The target is a DUF4440 domain-containing protein from Gammaproteobacteria: MHSYNTRQNPDVVTRLLHPSFREVGRSGNRFDYEETLASLKGEANSAGLIHSQDYECIELEPYTQLLLYKSAWVDESCVISTFTQCSSIWVFTGQSWQMQYHQGTPCASFEFVSAVVG

The starting binder is an antibody Fv: VH: EVQLVESGAEVKKPGSSVKVSCMASGGSISSNAYSWVRQAPGQGLEWMGGIYPRIGKTNYAQKFQGRVTITADASTSTVYMELSSLRSEDTAVYYCARIEYIMLPFFQLYFLDVWGQGTTVTVSS VL: QSALTQPASLSGSPGQSITISCSGSSSDIGGFFSVSWYQQHPGKAPKLIIYDVSNRPSGVSDRLSGSKSGTTASLTISGLQAEDEADYYCSSSAFNVNFVFGGGTKLTVL

The predicted pose of the binder on its target:
Amino acid sequence: MHSYNTRQNPDVVTRLLHPSFREVGRSGNRFDYEETLASLKGEANSAGLIHSQDYECIELEPYTQLLLYKSAWVDESCVISTFTQCSSIWVFTGQSWQMQYHQGTPCASFEFVSAVVG
Amino acid sequence: EVQLVESGAEVKKPGSSVKVSCMASGGSISSNAYSWVRQAPGQGLEWMGGIYPRIGKTNYAQKFQGRVTITADASTSTVYMELSSLRSEDTAVYYCARIEYIMLPFFQLYFLDVWGQGTTVTVSS
Amino acid sequence: QSALTQPASLSGSPGQSITISCSGSSSDIGGFFSVSWYQQHPGKAPKLIIYDVSNRPSGVSDRLSGSKSGTTASLTISGLQAEDEADYYCSSSAFNVNFVFGGGTKLTVL
């Protein structure tokens, strides 16, 4: 009964993605806001998880931040793939922060780090 | 429809440990992550940690580091929380909750959509 | 101290509207943080009423609405009814699945 994907909740995409959004994907292809929204409809059938870690936030200006992190895909069989170094630029529009740019670069595998400090 | 059923109330002495169970019915636990949240009498909600059963990854709040252990058993659809070196201030209701997500490009957004009924743990001499 | 600040208590009359605020630093509830709201009646477990700032789960009344501006999220309950008397908690989370809760607001309907 509960479905929380973006196809059933377009307000989530409007909240987080800037209308002028641009992406350079792992393939080297470029995508805009409308193409990204369209691809989410296809991903709604995916049963995997996105793991991410090693966040670094760099303030470029008071209302512009660069966010860096690593990500990987974990499928239903616990197979880990799609290791990516990620960057995104977030801008404050006067009411909310929105992602205006994202870039994913394929990278070598990395070990998953627990949030446990111990 | 998933329901979370927790184990019964516990009375413990200071210095001991407690292990609370949380069984998911109506679905596999490997599809979601799970959190433990506690609430001391008259107080607010306090996140303790969580687990992704699919990969066994755990996250713990710094306050509970070294005292809490969260585990999962997929064959019984059960998540466990063990809190050691108990003190009187650990007297609380302990909730398990399912972490659900919205898939977005590049990341997921999380929230706690299903909660167990709570397990009362009383620590007294 | 809770990282997210809510008023400790609020009251309203049946039929009125009230708004519960939830504020924090940009590192706790900044722009890309997802905000959820939970309702807890006495002796009961919390129940999700709002997820990702403004979305209602199935079965939650449209009298409840959420919003966020800057580092402040708000829950508005319109047309107050006796069953709205409960404790309300906001929560924020980001990519790393760590949850931060507000201190809670006791809502009384007079």

Numbering is sequential along each chain. Binder residues are labelled VH or VL, and unlabelled residues belong to the target. All structures and binding effects described here are computed, not measured.

In the starting model, CDR-H3 lies across a largely hydrophobic site that includes Val12, Leu16, Phe21, Trp90 and Met99, with polar Glu23 and His102 alongside. CDR-H2 meets Leu49, His51 and the target's C-terminal stretch, while the VL loops reach Arg15, Tyr55 and Trp90.

## Design 1

VH F106W/Q108N gives a large predicted gain over the start and becomes the running best. VH Trp106 keeps the phenylalanine's contacts with Phe21, Met99 and His102, reaches Leu17 and Thr36, and hydrogen-bonds to Glu23 and, through its backbone, Tyr69. VH Asn108 trades packing against Leu49 and Ile50 for a hydrogen bond to the Ile50 backbone. An indole plausibly suits a hydrophobic pocket containing an acid, although neither change is tested alone.

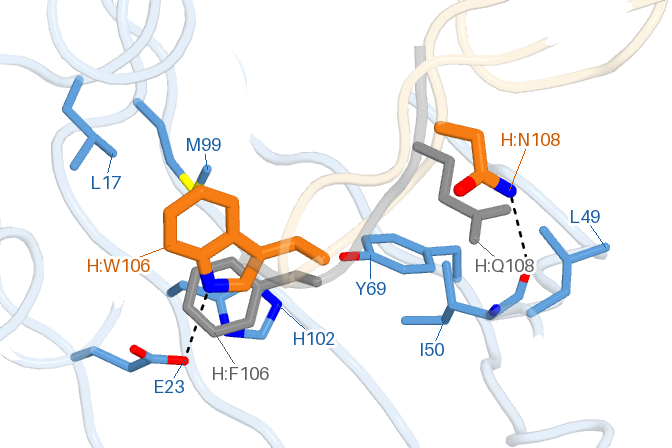
VH F106W/Q108N, with old side chains gray, new ones orange and target residues, including Glu23 and Ile50, blue. Here and below, any dashes link polar atoms that lie close in one sampled model; some don't hold up in repeat predictions, and the text doesn't count them.

## Design 2

With VH N59I and VL I29M, predicted binding is essentially unchanged, and neither is kept. VH Ile59 replaces a hydrogen bond to the Ala115 backbone with nonpolar contacts to Ala115 and Val117, possibly an even exchange. VL position 29 has no persistent contact either way.

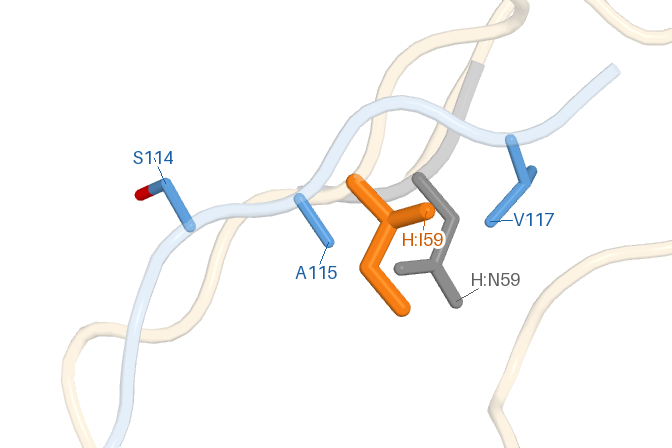
VH N59I beside Ser114, Ala115 and Val117.

## Design 3

VH M103Q/W106Y is predicted to bind worse than design 1. VH Gln103 leaves Trp73 but meets Arg7 and hydrogen-bonds to the Ile50 backbone. VH Tyr106 still bonds to Glu23 yet loses Leu17, Phe21 and Thr36, suggesting that the smaller ring underfills the pocket.

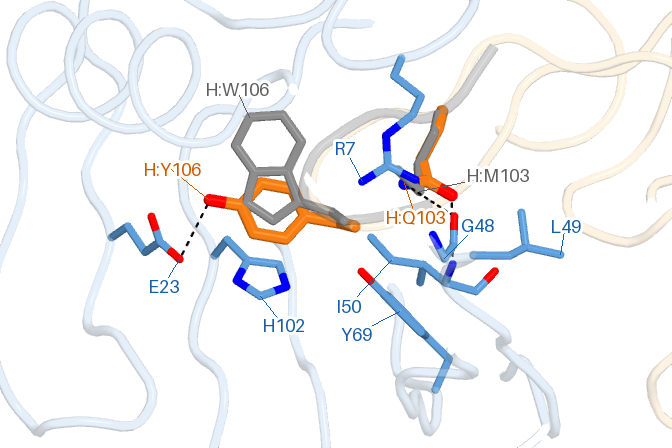
VH M103Q/W106Y with Arg7, Glu23, Ile50 and His102.

## Design 4

For VH I102L/L104F, computed binding goes down. VH Leu102 reaches Thr6 and Val12, where isoleucine only grazed Asn5, and VH Phe104 extends beyond Val12 to Val13, Leu16 and Leu17. These added contacts do not explain the loss, although VH Trp106 leaving Thr36 may indicate crowding.

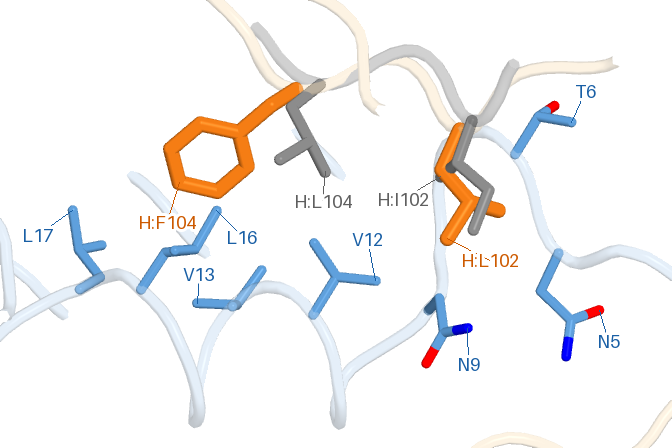
VH I102L/L104F near Thr6, Val12, Val13 and Leu16.

## Design 5

VH W106Y with VL N55K brings a predicted loss. VL Lys55 forms a new salt bridge with Asp11, but VH Tyr106 again gives up Leu17 and Thr36 while retaining Glu23. The recurrence points to the smaller ring as the likely cost.

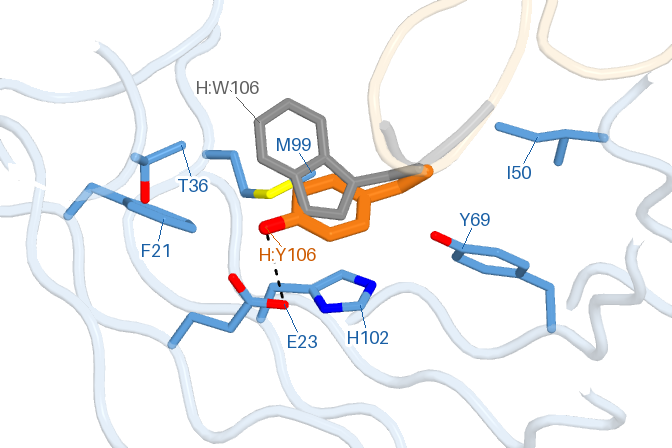
VH W106Y among Phe21, Glu23, Thr36 and His102.

## Design 6

VH N108H with VL D52N leaves predicted binding about level, so design 1 stands. VH His108 preserves the bond to the Ile50 backbone and adds packing against Leu49 and Ile50, while neutral VL Asn52 forfeits the Arg15 salt bridge. The binder shifts and VH Glu100 pairs with Arg7, which may compensate.

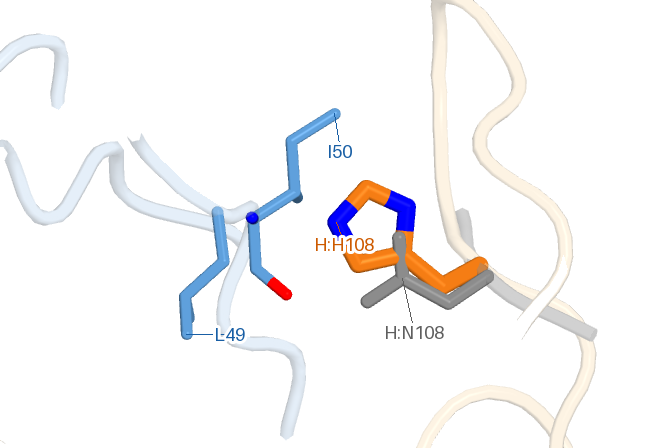
VH N108H next to Leu49 and Ile50.

## Design 7

VH T58A with VL I29P makes no appreciable difference to computed binding and is not retained. Lacking a hydroxyl, VH Ala58 holds Ser114 through its backbone alone. VL Pro29 merely brushes Cys57, so little changes at the interface.

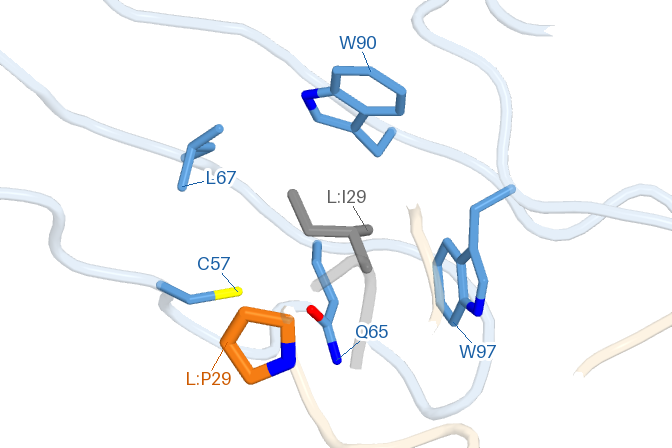
VL I29P with Cys57, Gln65, Trp90 and Trp97.

## Design 8

VH E100D/Y101N/I102L is predicted to diminish binding. VH Asp100 stays against Tyr4 and bonds to its backbone, VH Leu102 meets Tyr4 and Val12, and VH Asn101 contacts Asn5 instead of Leu49. Removing the aromatic ring from Leu49 may be costly, but VH I102L, shared with design 4, is also suspect.

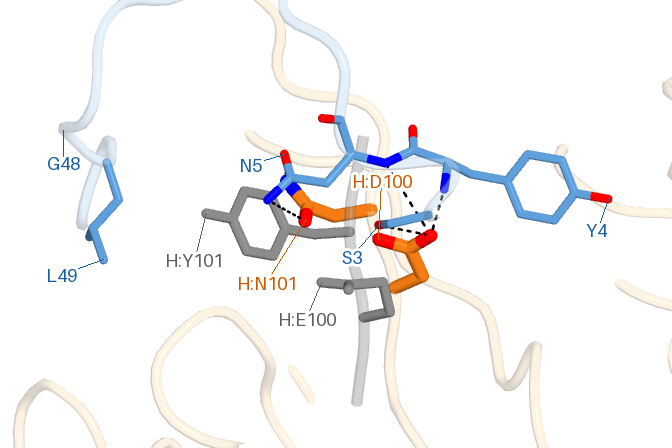
VH E100D/Y101N near Tyr4, Asn5 and Leu49.

## Design 9

VH W106N/F111L produces a large predicted loss. VH Asn106 retains only His102 and the backbone bond to Tyr69, while VH Leu111 leaves Tyr4 and scarcely reaches Thr6. The binder shifts, and VH Met103 loses Leu49 and Trp73. Removing both aromatic side chains probably deprives the loop of its anchoring.

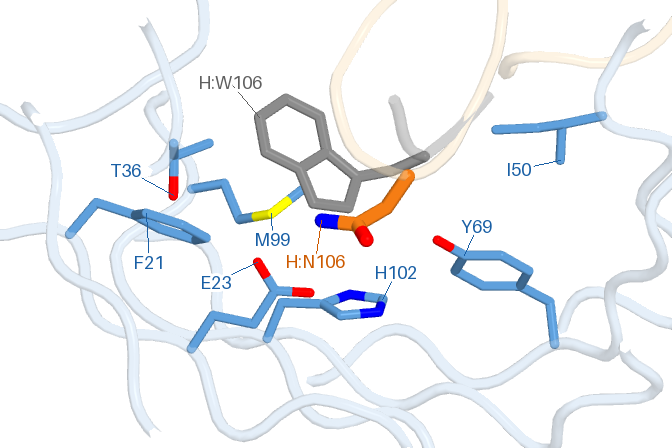
VH W106N amid Phe21, Glu23, Tyr69 and His102.

## Design 10

With VL I29P/N96E, predicted binding is improved, and this design replaces design 1 as the running best. Unlike isoleucine, VL Pro29 rests against Cys57, Gln65 and Trp97. VL Glu96 lies against Gln53 and Tyr55, where asparagine made only glancing contacts. Proline brings no predicted gain in design 7, so the benefit may come from the glutamate or the combination.

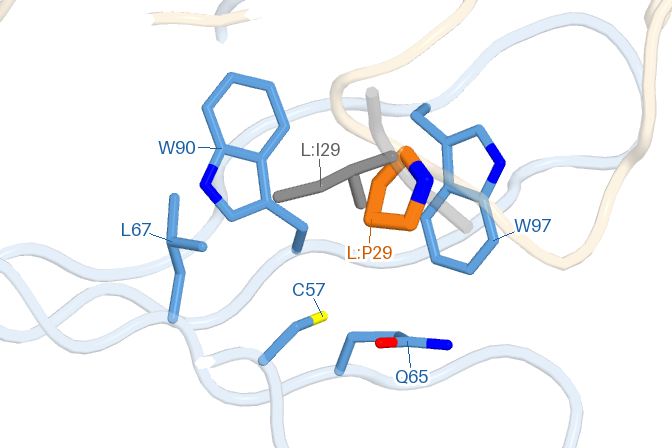
VL I29P alongside Cys57, Gln65, Leu67 and Trp97.

## Design 11

VH M103Q with VL F33L/V53I is predicted to boost binding, and all three changes carry forward. VH Gln103 keeps Trp73 and exchanges packing against Leu49 and Ile50 for hydrogen bonds to the backbones of Thr6, Gln8 and Gly48. VL Leu33 preserves the phenylalanine's contacts with Arg15, Leu16 and Trp90, and the longer VL Ile53 meets Arg15 more fully. Credit cannot be divided, but the result further implicates VH W106Y in design 3.

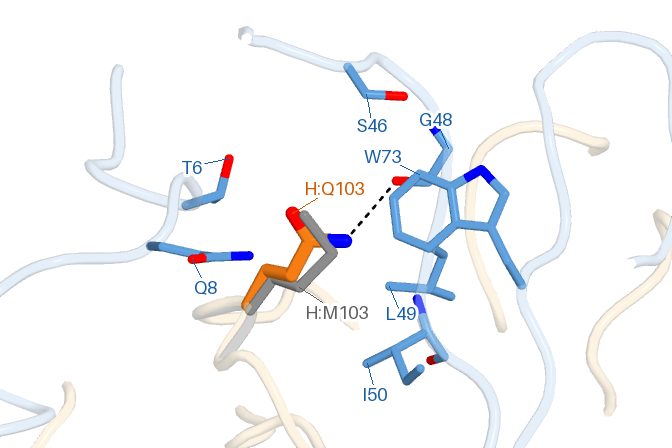
VH M103Q with Thr6, Gln8, Gly48 and Trp73.

## Design 12

For VH L109D with VL S27N/D28Q, computed binding falls sharply. VH Asp109 loses leucine's light contacts with Val12, Arg15 and Leu16, and a charge near this mostly nonpolar patch may be costly to desolvate. VL Asn27 keeps its backbone bond to Gln65, whereas VL Gln28 loses the one to Trp97 and touches Cys57 instead.

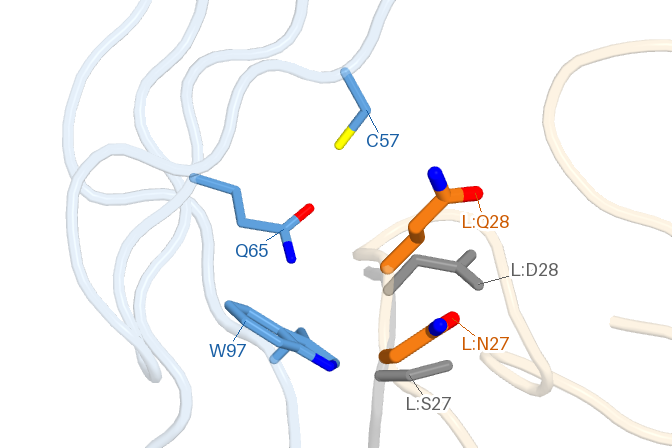
VL S27N/D28Q beside Cys57, Gln65 and Trp97.

## Design 13

VH L109M with VL S26I is predicted to bind about as well as design 11, which remains the running best. VH Met109 settles against Leu16, and VL Ile26 adds Tyr63 to serine's contacts with Phe92 and Trp97. The extra hydrophobic contact yields no evident return.

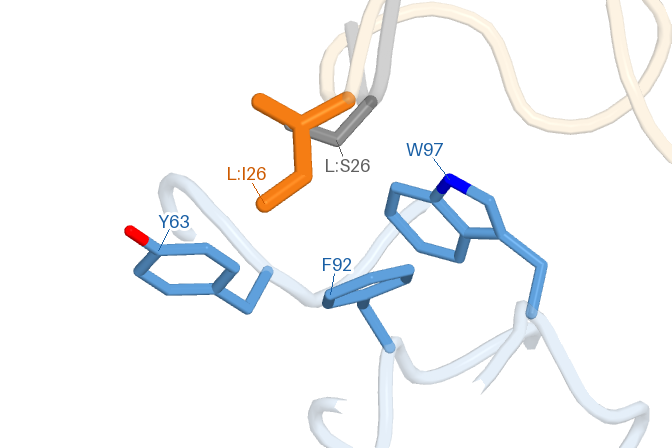
VL S26I near Tyr63, Phe92 and Trp97.

## Design 14

VH P105F with VL S26G has no clear effect on predicted binding and is set aside. VH Phe105 adds Thr36 and Ser39 to proline's contacts with Gln8 and Leu40. VL Gly26 keeps its backbone bond to Trp97 but loses Phe92, so the changes may cancel.

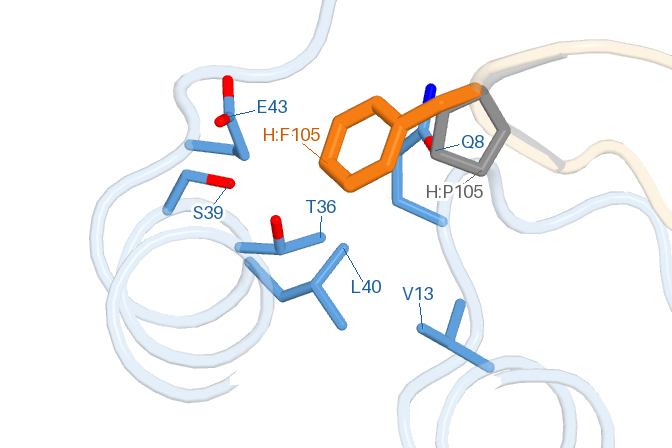
VH P105F with Gln8, Thr36, Ser39 and Leu40.

## Design 15

With VH T58P/L109T, predicted binding is reduced. VH Pro58 has neither a hydroxyl nor a backbone NH, and the hydrogen bonds to Ser114 and Ala115 disappear. VH Thr109, like aspartate earlier, loses touch with Val12, Arg15 and Leu16. Either change could be responsible.

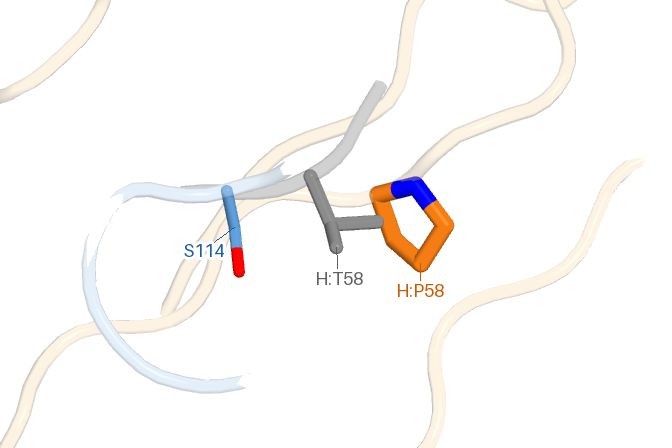
VH T58P beside Ser114.

## Design 16

VH A33L/L104V yields a predicted gain and becomes the running best. VH Val104 contacts Val13 and Leu16 instead of Val12, and neighbouring VH Gln103 gains a bond to the Ile50 backbone. A compact side chain may seat the loop better against this helix. VH position 33 makes no lasting target contact before or after, so any contribution is probably indirect.

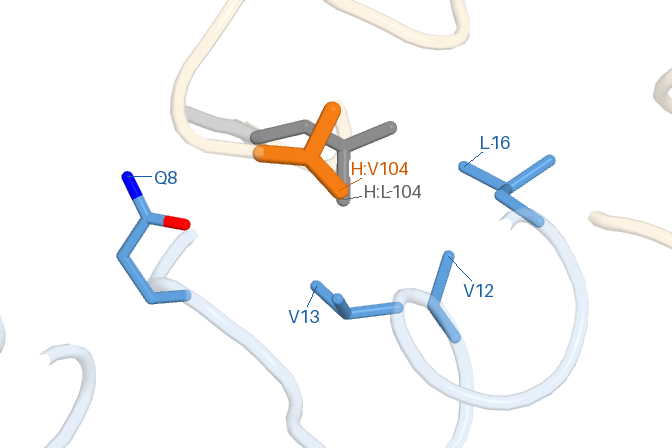
VH L104V near Val12, Val13 and Leu16.

## Design 17

VH K57L/W106Y is predicted to bind worse than design 16. VH Leu57 picks up Ser114 but loses Gln53 and lysine's hydrogen bond to the Val113 backbone. VH Tyr106 keeps Glu23 while surrendering Val13, Leu17 and Thr36, much as in the earlier tyrosine designs.

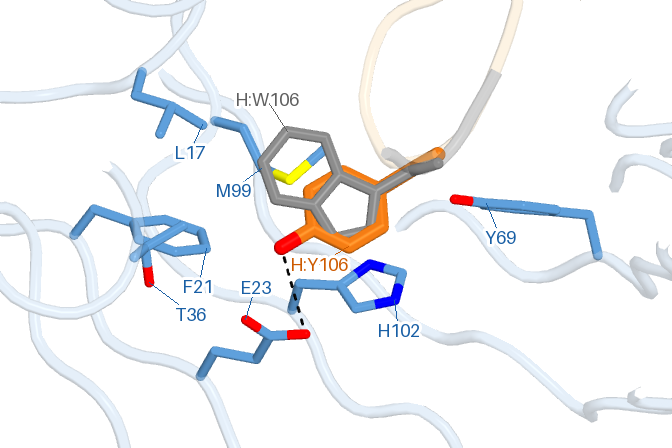
VH W106Y with Leu17, Phe21, Glu23 and Thr36.

## Final design

Design 16 is the overall best and is predicted to bind far better than the start, with a confidently modelled interface. It carries VH A33L/M103Q/L104V/F106W/Q108N and VL I29P/F33L/V53I/N96E.

Final sequence: VH: EVQLVESGAEVKKPGSSVKVSCMASGGSISSNLYSWVRQAPGQGLEWMGGIYPRIGKTNYAQKFQGRVTITADASTSTVYMELSSLRSEDTAVYYCARIEYIQVPWFNLYFLDVWGQGTTVTVSS VL: QSALTQPASLSGSPGQSITISCSGSSSDPGGFLSVSWYQQHPGKAPKLIIYDISNRPSGVSDRLSGSKSGTTASLTISGLQAEDEADYYCSSSAFEVNFVFGGGTKLTVL

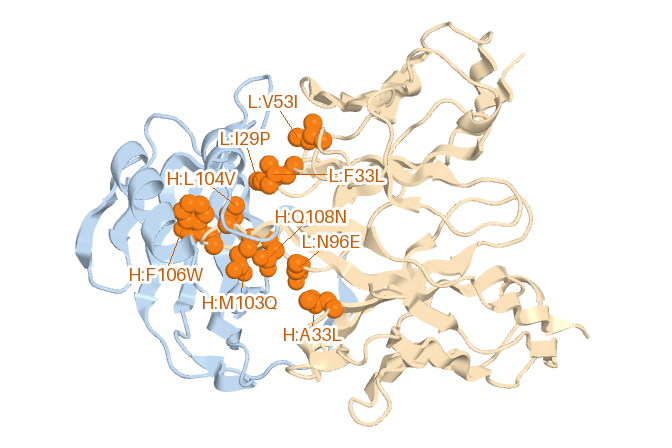
The final complex, with the target pale blue, the binder pale orange and side chains that differ from the start as orange spheres.

## What the target wants

The predictions most consistently favor tryptophan at VH 106, which spans the pocket formed by Leu17, Phe21, Thr36 and Met99 while donating a hydrogen bond to Glu23. Around it, they favor a compact hydrophobic residue at VH 104 and amides at VH 103 and 108 that bond to the backbone at Gly48 and Ile50. Nonpolar VH Phe107, VL Pro29 and VL Leu33 cover Trp90, VL Ile53 meets Arg15, and VL Glu96 meets Tyr55. VH Lys57 and VH Thr58 hold the C-terminal stretch through hydrogen bonds.

Because changes come in groups, these preferences remain inferences. The predictions argue against smaller residues at VH 106, polar ones at VH 109, leucine at VH 102, phenylalanine at VH 104, proline at VH 58, and losing the aromatic rings at VH 101 and 111. Added contact alone does not reliably improve predicted binding.